# A nanobody at the tyrosine and methionines of an Ltp-like domain

A helical tyrosine, flanked by alanines and methionines, distinguished this site on a putative host cell surface-exposed lipoprotein from Gordonia mangrovi, a protein containing an Ltp-like helix-turn-helix region. The sequence used may be one domain of it. All structures and outcomes here were computed rather than measured.

Target: MMGMSKQGLIRQLSSDAGDGFSVKDATVAVNHIEQQGDVDWNAEAVEAGQAYLDMMGMSRSGLIQQLTSDAGDQFTLEQATYAADQLGV

Starting nanobody: QVQLVESGGGVVQTGDSLMLSCTVSGHTANLRVVGWFRQTPRKQREFVAAIDLRDGSAIYGNSVKGRFTVSRDNAKNMVYLRMNSLKPEDTAVYFCAVLRFWGVRSLYPEGYDYWGQGTQVTVSS

Computed backbone of the complex, before any changes:
């Protein structure tokens, strides 16, 4: 999903500009996709982290802070740390 | 529907400053981010800067960091891009766009829901 976290995708699906699902229905849909193995949140975190590094320079701690921001990307710390490791920062 | 209109483009000399405006109108209640992009004929739209309308925080692409500043005036539904120390490489059509959520998708044109028509900036040697 082009570098989206689980919570980010739920937010996108439940927004007025997105698909307009209730938060409950969006959560059910995302859980289903997750249960089917159709998404890898660690891979999404790497994709998002790469995007930030390509567009602007960041320290390891800056990248992790950006990826875990509650107002922003909402990746878990484990996912953001995995991404930082894979991207060599 | 949301409508965006850029203004303030023009022809300037290397080293000059220019300020672009983006007027956002229509159904704006849930918009969170305004992004600025630029495009030359041979290239895809390049990320320039984005601003969070709620708290005013901003991010900048590497090519413009330190030279460009984005700001907002929520009372007027306007966002500004102040471009200082302009170079010929800054010559492009500049677009503003809006997005509902802050995040990595704000770095990419494909992440934005509504776009302006663009305004030309030309920087002479």
């Amino acid at each position: 999903m082009m570098g989206m976290s689980k919570q980010g995708l739920i937010r996108q699906l439940s927004s007025d500009a997105g698909d307009g699902f209730s938060v409950k229905d969006a959560t059910v849909a995302v859980n289903h996709i997750e249960q089917q193995g159709d998404v890898d949140w660690n891979a999404e975190a790497v994709e998002a982290g790469q995007a930030y590094l390509d567009m602007m320079g960041m320290s390891r701690s800056g990248l992790i802070q950006q990826l875990t921001s509650d107002a922003g990307d909402q990746f878990t710390l484990e996912q953001a740390t995995y991404a930082a490791d894979q991207l060599g920062v | 529907q949301v409508q965006l209109v850029e203004s303030g483009g023009g022809v300037v000399q290397t080293g000059d400053s220019l300020m672009l405006s983006c007027t956002v109108s229509g159904h704006t209640a849930n918009l969170r981010v305004v992004g600025w992009f630029r495009q030359t004929p041979r290239k895809q739209r390049e990320f320039v800067a984005a601003i969070d309308l709620r708290d005013g925080s901003a991010i900048y692409g590497n090519s413009v960091k330190g030279r460009f500043t984005v700001s907002r005036d929520n009372a007027k539904n306007m966002v500004y891009l102040r471009m200082n120390s302009l170079k010929p490489e800054d010559t492009a059509v500049y677009f503003c766009a809006v997005l509902r959520f802050w995040g990595v998708r704000s770095l990419y044109p494909e992440g934005y829901d509504y776009w302006g028509q663009g305004t030309q900036v030309t920087v002479s040697s």

Numbering ran sequentially along each chain, without an antibody scheme. The nanobody's CDR3 stretched from target Arg11 and Ser15 to Tyr52 and the Ala71–Asp73 loop, while CDR2 and framework residues met target Met55 and Met56. Each mutant carried substitutions in the nanobody and was compared with the template, the best design up to that point.

## The Tyr52 helix and its flanks

Leu107 to Lys with Asp113 to Glu, both in CDR3, was predicted to be strongly deleterious. Leu107 had rested against target Ala51, Tyr52 and Met55, whereas Asp113 had no steady partner. The mutant could not be placed reliably, plausibly because a charged amine suited that nonpolar patch poorly.

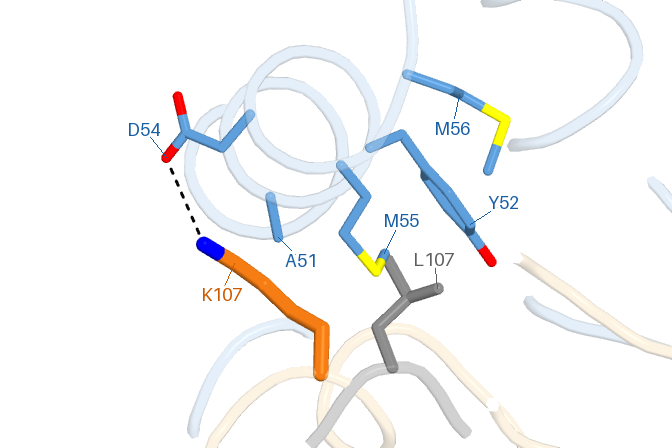
Leu107 to Lys beside target Ala51, Tyr52 and Met55, with the old side chain gray, the new one orange and target residues blue. These views use one predicted model apiece and draw its polar contacts as dashes; a bond that most other predictions lack is treated as absent in the text.

A CDR3 mutant combining Phe101 to Tyr, Arg105 to Gln and Leu107 to Ile underperformed in silico, with no dependable binding mode. Phe101 had lain against target Arg11 and Ser15, and Arg105 against Met4. Isoleucine branches nearer the backbone than leucine and may have fitted the helix less well.

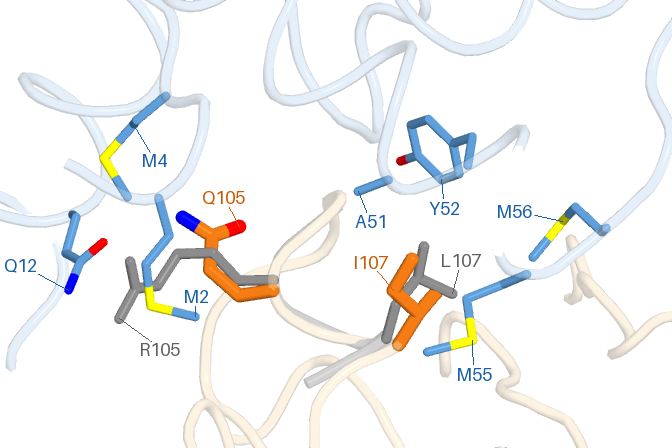
Leu107 to Ile and Arg105 to Gln with target Met4, Ala51, Tyr52 and Met55.

Arg100 to Leu, Phe101 to Tyr and Tyr108 to Ser, again in CDR3, were together expected to reduce affinity sharply. The pose became uncertain. Arg100 had touched target Ser15 and Ala17, and Tyr108 had covered Ala51, so the shorter replacements may have loosened both ends of the loop.

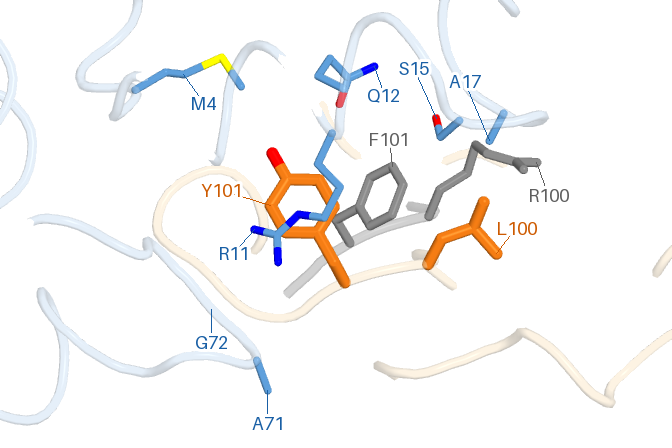
Phe101 to Tyr and Arg100 to Leu with target Arg11, Ser15 and Ala17.

Arg105 to Ala with Asp113 to Leu was predicted to be beneficial, and this mutant became the template. Ala105 gave up the contact with target Met4, and Leu113, like the aspartate, had no persistent partner. Both substitutions removed charges from CDR3, but the contacts did not explain the gain.

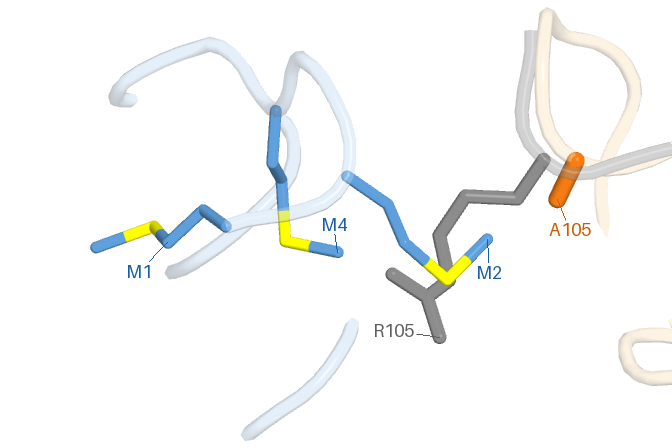
Arg105 to Ala near target Met1, Met2 and Met4.

## The Ala71–Asp73 loop

Ile59 to Val in CDR2, paired with Gly103 to Arg in CDR3, was predicted to bind far more weakly. Ile59 had leaned on target Met56, and Gly103 had only grazed Tyr52, Gly72 and Asp73. No reliable complex emerged; despite the nearby aspartate, arginine may have been too bulky.

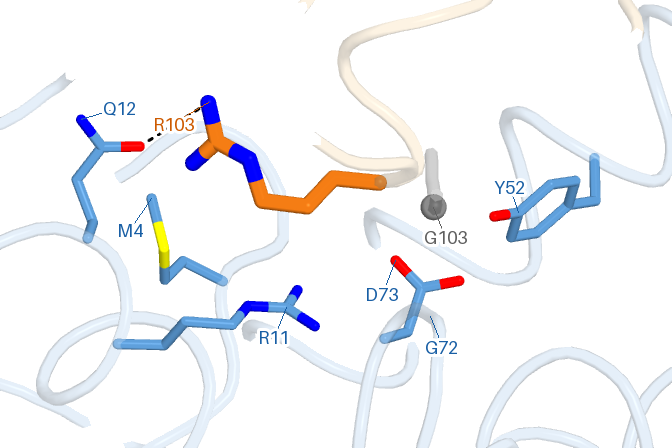
Gly103 to Arg among target Tyr52, Gly72 and Asp73.

Phe101 to Glu with Gly103 to Ser underperformed badly in silico and left the pose unresolved. Glutamate might have paired with target Arg11, but it removed the ring that had lain against that residue. Serine added only a little bulk beside the target loop.

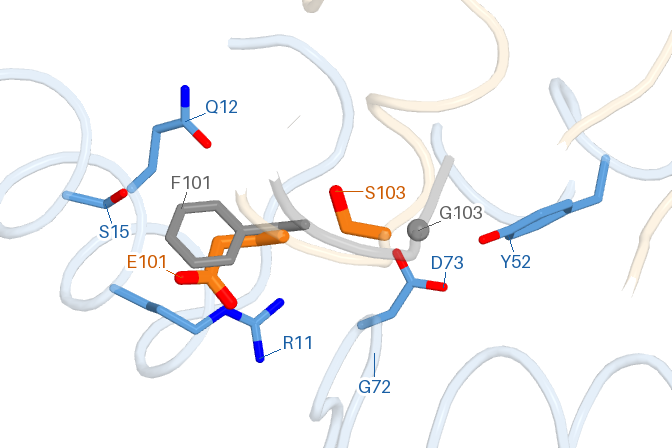
Phe101 to Glu and Gly103 to Ser with target Arg11, Ser15, Gly72 and Asp73.

Phe101 to Glu with the adjacent Trp102 to Lys was also predicted to be highly deleterious. In the template, Trp102 lay against target Ala71 and Gly72. Exchanging two aromatic rings for flexible, charged chains probably sacrificed packing surface, and the model found no convincing placement.

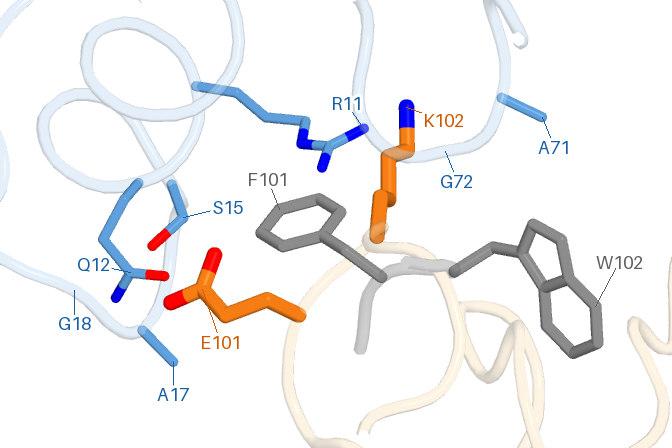
Trp102 to Lys and Phe101 to Glu, laid onto the template's pose, near target Arg11, Ala71 and Gly72.

Trp102 to Glu with Val104 to Leu was expected to reduce affinity greatly. In CDR3, Val104 had nestled against target Ala48 and Tyr52 while its backbone hydrogen-bonded to Tyr52 and Asp73. The mutant had no trustworthy pose. Leucine's longer reach, or a carboxylate approaching target Asp73, could have been responsible.

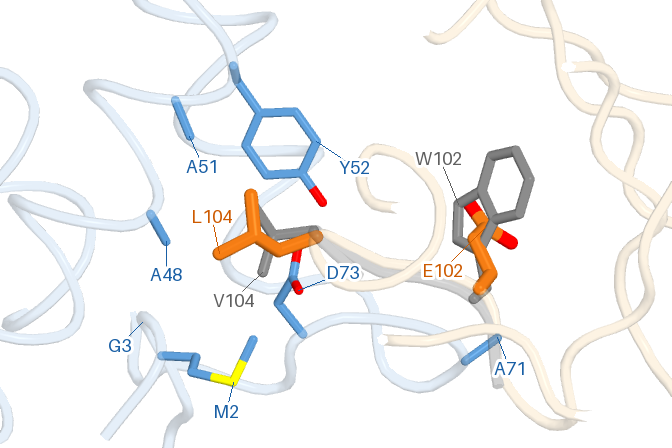
Val104 to Leu and Trp102 to Glu with target Ala48, Tyr52, Ala71 and Asp73.

Arg100 to Thr, Gly103 to Tyr and Tyr108 to His were together predicted to weaken binding severely, and the docking was again uncertain. Tyrosine may have crowded the space beside target Gly72, while histidine offered a more polar ring to Ala51 and Met55, both touched by Tyr108 in this template.

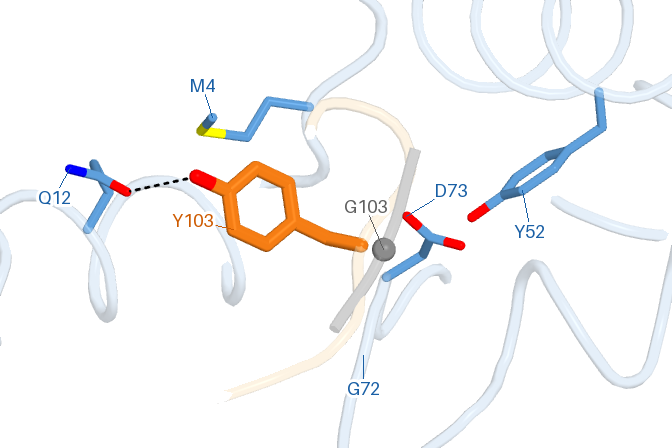
Gly103 to Tyr beside target Tyr52, Gly72 and Asp73.

## The aromatic contacts at Arg11 and Ala51

Phe101 to Gln with Tyr108 to Leu underperformed in silico. Gln101 stayed against target Arg11 and hydrogen-bonded to it, but lost Ser15. Leu108 made no lasting contact with target Ala51 or Met55. The new hydrogen bond apparently did not make up for the lost aromatic surface.

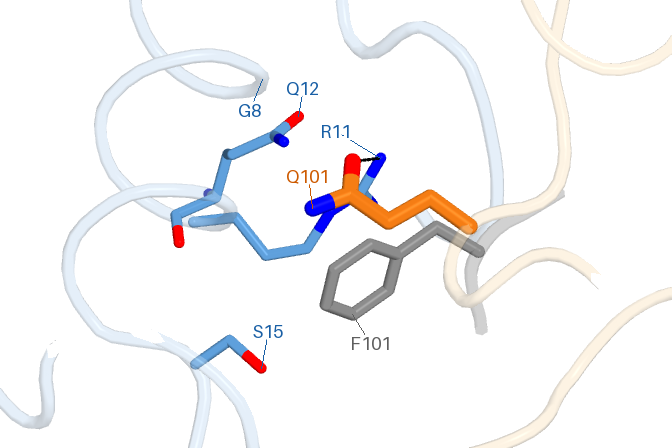
Phe101 to Gln with target Arg11, Gln12 and Ser15.

Phe101 to Tyr with Val104 to Ile was predicted to bind more weakly. Tyr101 kept target Arg11 and traded Ser15 for a hydrogen bond to Gln12, while Ile104 preserved valine's contacts. Nanobody Asn62 gained a hydrogen bond to the target Asp54 backbone, and Trp102 formed backbone bonds with Ala71 and Gly72. However, Tyr108 left target Ala51 and Met55, suggesting that extra hydrogen bonds came at the cost of nonpolar packing.

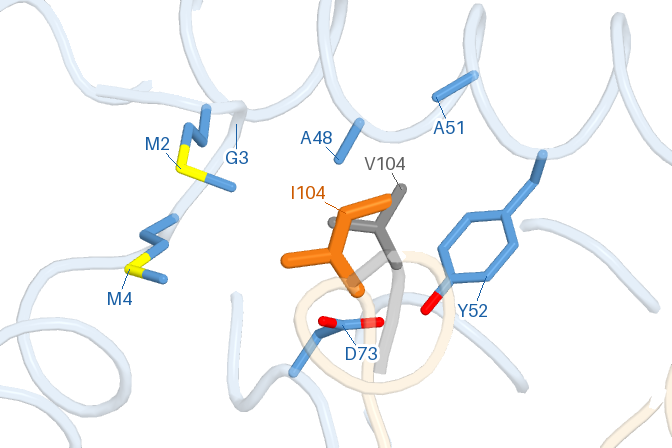
Val104 to Ile with target Ala48, Tyr52 and Asp73.

Trp102 to Phe with Tyr108 to Phe was expected to enhance affinity, and both were carried into a new template. Phe102 exchanged tryptophan's packing for a backbone-to-backbone hydrogen bond with target Ala71. Phe108 retained target Ala51 and Met55, and framework Phe47 now reached Met56. Smaller, less polar rings may have seated the nanobody better, although neither substitution was tested alone.

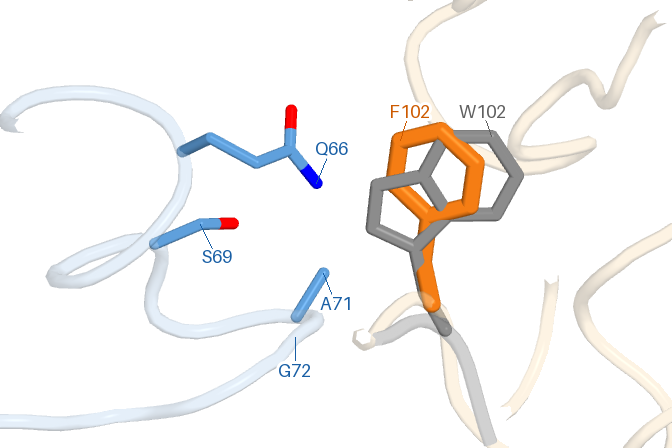
Trp102 to Phe near target Gln66, Ala71 and Gly72.

Arg32 to Val in CDR1, with Phe101 to Leu and Leu107 to Phe, was predicted to be strongly deleterious. Arg32 had been touching target Ala71, and Phe101 target Arg11. No credible pose remained. Those contacts may have suffered from shorter side chains, or a rigid ring at 107 may have crowded the Tyr52 helix.

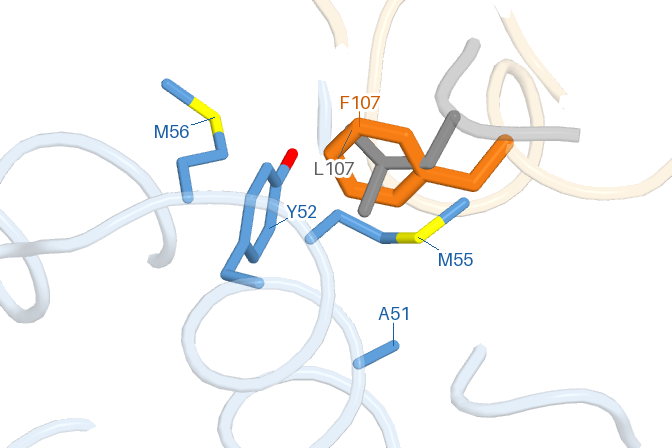
Leu107 to Phe beside target Ala51, Tyr52 and Met55.

## The span from Arg11 to Tyr52

Phe101 to Tyr, Phe102 to Val and Gly103 to Thr together underperformed in silico. Tyr101 held target Arg11, and Thr103 kept this template's backbone hydrogen bond to Tyr52 while adding contact with Gly72 and Asp73. Val102, however, lost the bond to target Ala71 and only skimmed the loop, perhaps for want of a ring. Nanobody Arg32 and Phe47 also lost their partners.

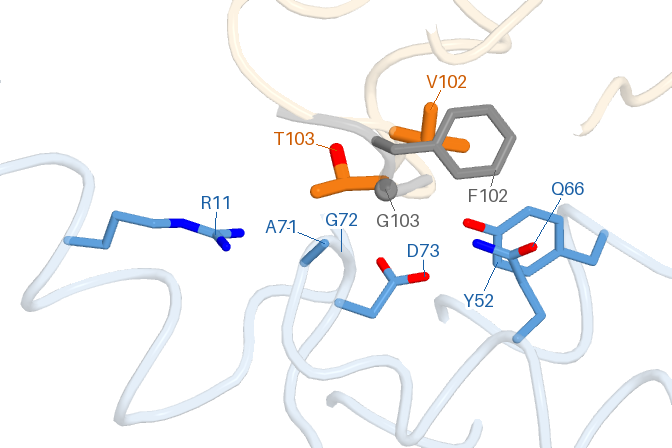
Phe102 to Val and Gly103 to Thr with target Tyr52, Ala71, Gly72 and Asp73.

Arg100 to His with Phe101 to Gly was expected to reduce affinity markedly. Position 100 made only faint contact before and after, whereas Gly101 scarcely reached target Arg11, which made the missing ring the likelier cause. Nanobody Leu113 newly met target Ala17, evidently without compensating.

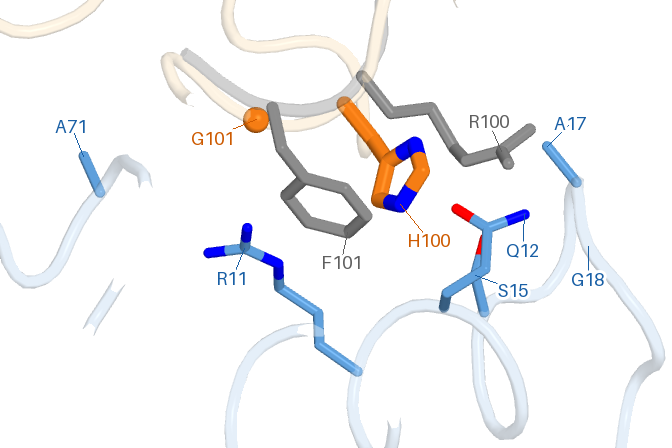
Arg100 to His and Phe101 to Gly with target Arg11, Ser15 and Ala17.

Gly103 to Gln with Leu107 to Phe was predicted to bind much more weakly. Both enlarged residues that had contacted target Tyr52, one through its backbone and the other through its side chain. The mutant could not be positioned with confidence, consistent with crowding at either position.

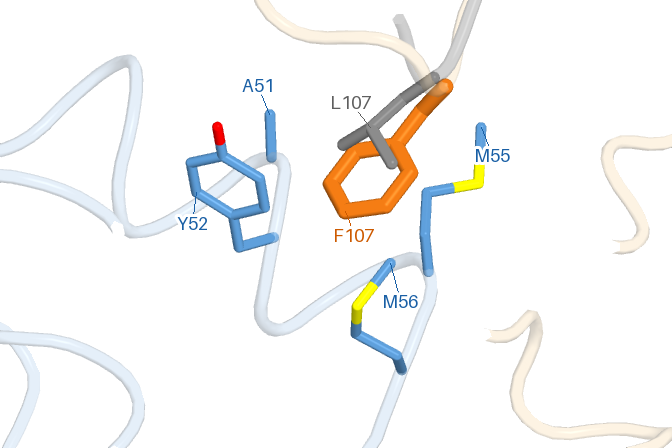
Leu107 to Phe, laid onto the template's pose, beside target Ala51, Tyr52 and Met55.

Phe101 to Tyr, Gly103 to Ser and Ser106 to Met, all in CDR3, outperformed the template in silico and were retained. Tyr101 stayed against target Arg11. Ser103 lost the backbone bond to target Tyr52 but settled against Gly72 and Asp73, and Met106 brushed Tyr52 and Gln66, where serine had had no steady partner. Nanobody Arg32, Phe47 and Lys65 lost their contacts with target Ala71, Met56 and Gly57, respectively. Serine may have filled a small gap, though its share of the gain was not isolated. Its presence here also pointed to Glu101 as the likelier liability in their earlier pairing.

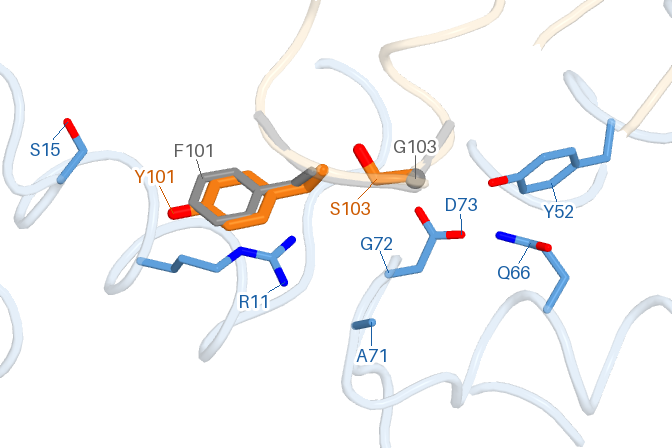
Gly103 to Ser and Phe101 to Tyr with target Arg11, Tyr52, Gly72 and Asp73.

## The interface as a whole

That mutant was the best design overall, with a confidently modelled interface, and it far outperformed the starting nanobody in silico. It carried Tyr101, Phe102, Ser103, Ala105, Met106, Phe108 and Leu113.

Final nanobody: QVQLVESGGGVVQTGDSLMLSCTVSGHTANLRVVGWFRQTPRKQREFVAAIDLRDGSAIYGNSVKGRFTVSRDNAKNMVYLRMNSLKPEDTAVYFCAVLRYFSVAMLFPEGYLYWGQGTQVTVSS

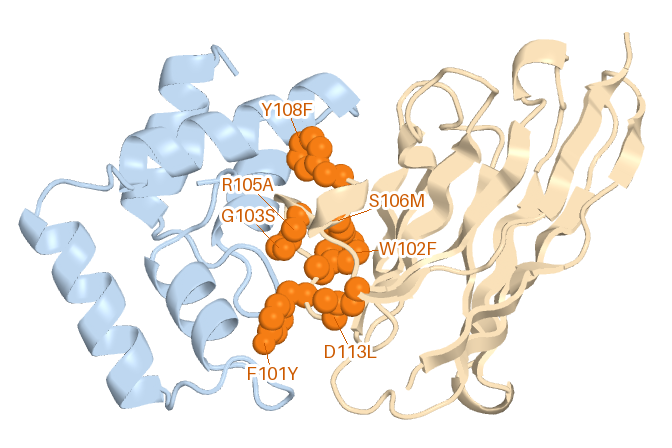
The final complex, with the target pale blue, the nanobody pale orange and side chains that differ from the start as orange spheres.

The predictions favored a compact, largely nonpolar CDR3 around target Tyr52. Nanobody Val104 supplied a small branched side chain against Ala48 and Tyr52, with backbone hydrogen bonds to Tyr52 and Asp73, and Leu107 covered Ala51, Tyr52 and Met55. Aromatic rings were preferred at nanobody positions 101, 102 and 108: in the final model, Tyr101 met target Arg11, Phe102 lay against Gln66 and bonded to it through its backbone, and Phe108 touched Met2 and Ala51. Position 103 suited glycine or serine beside target Gly72 and Asp73. Outside CDR3, nanobody Ile59 and Asn62 held target Met56, with Asn62 also hydrogen-bonding to the backbone of Met55 and Gly57.

Because substitutions always came in combination, the cautions applied to patterns more than to single residues. The predictions disfavored mutants with charged or non-aromatic residues at 101 or 102, large side chains at 103, larger replacements for Val104, any tested replacement for Leu107, or a small, aliphatic or more polar residue at 108.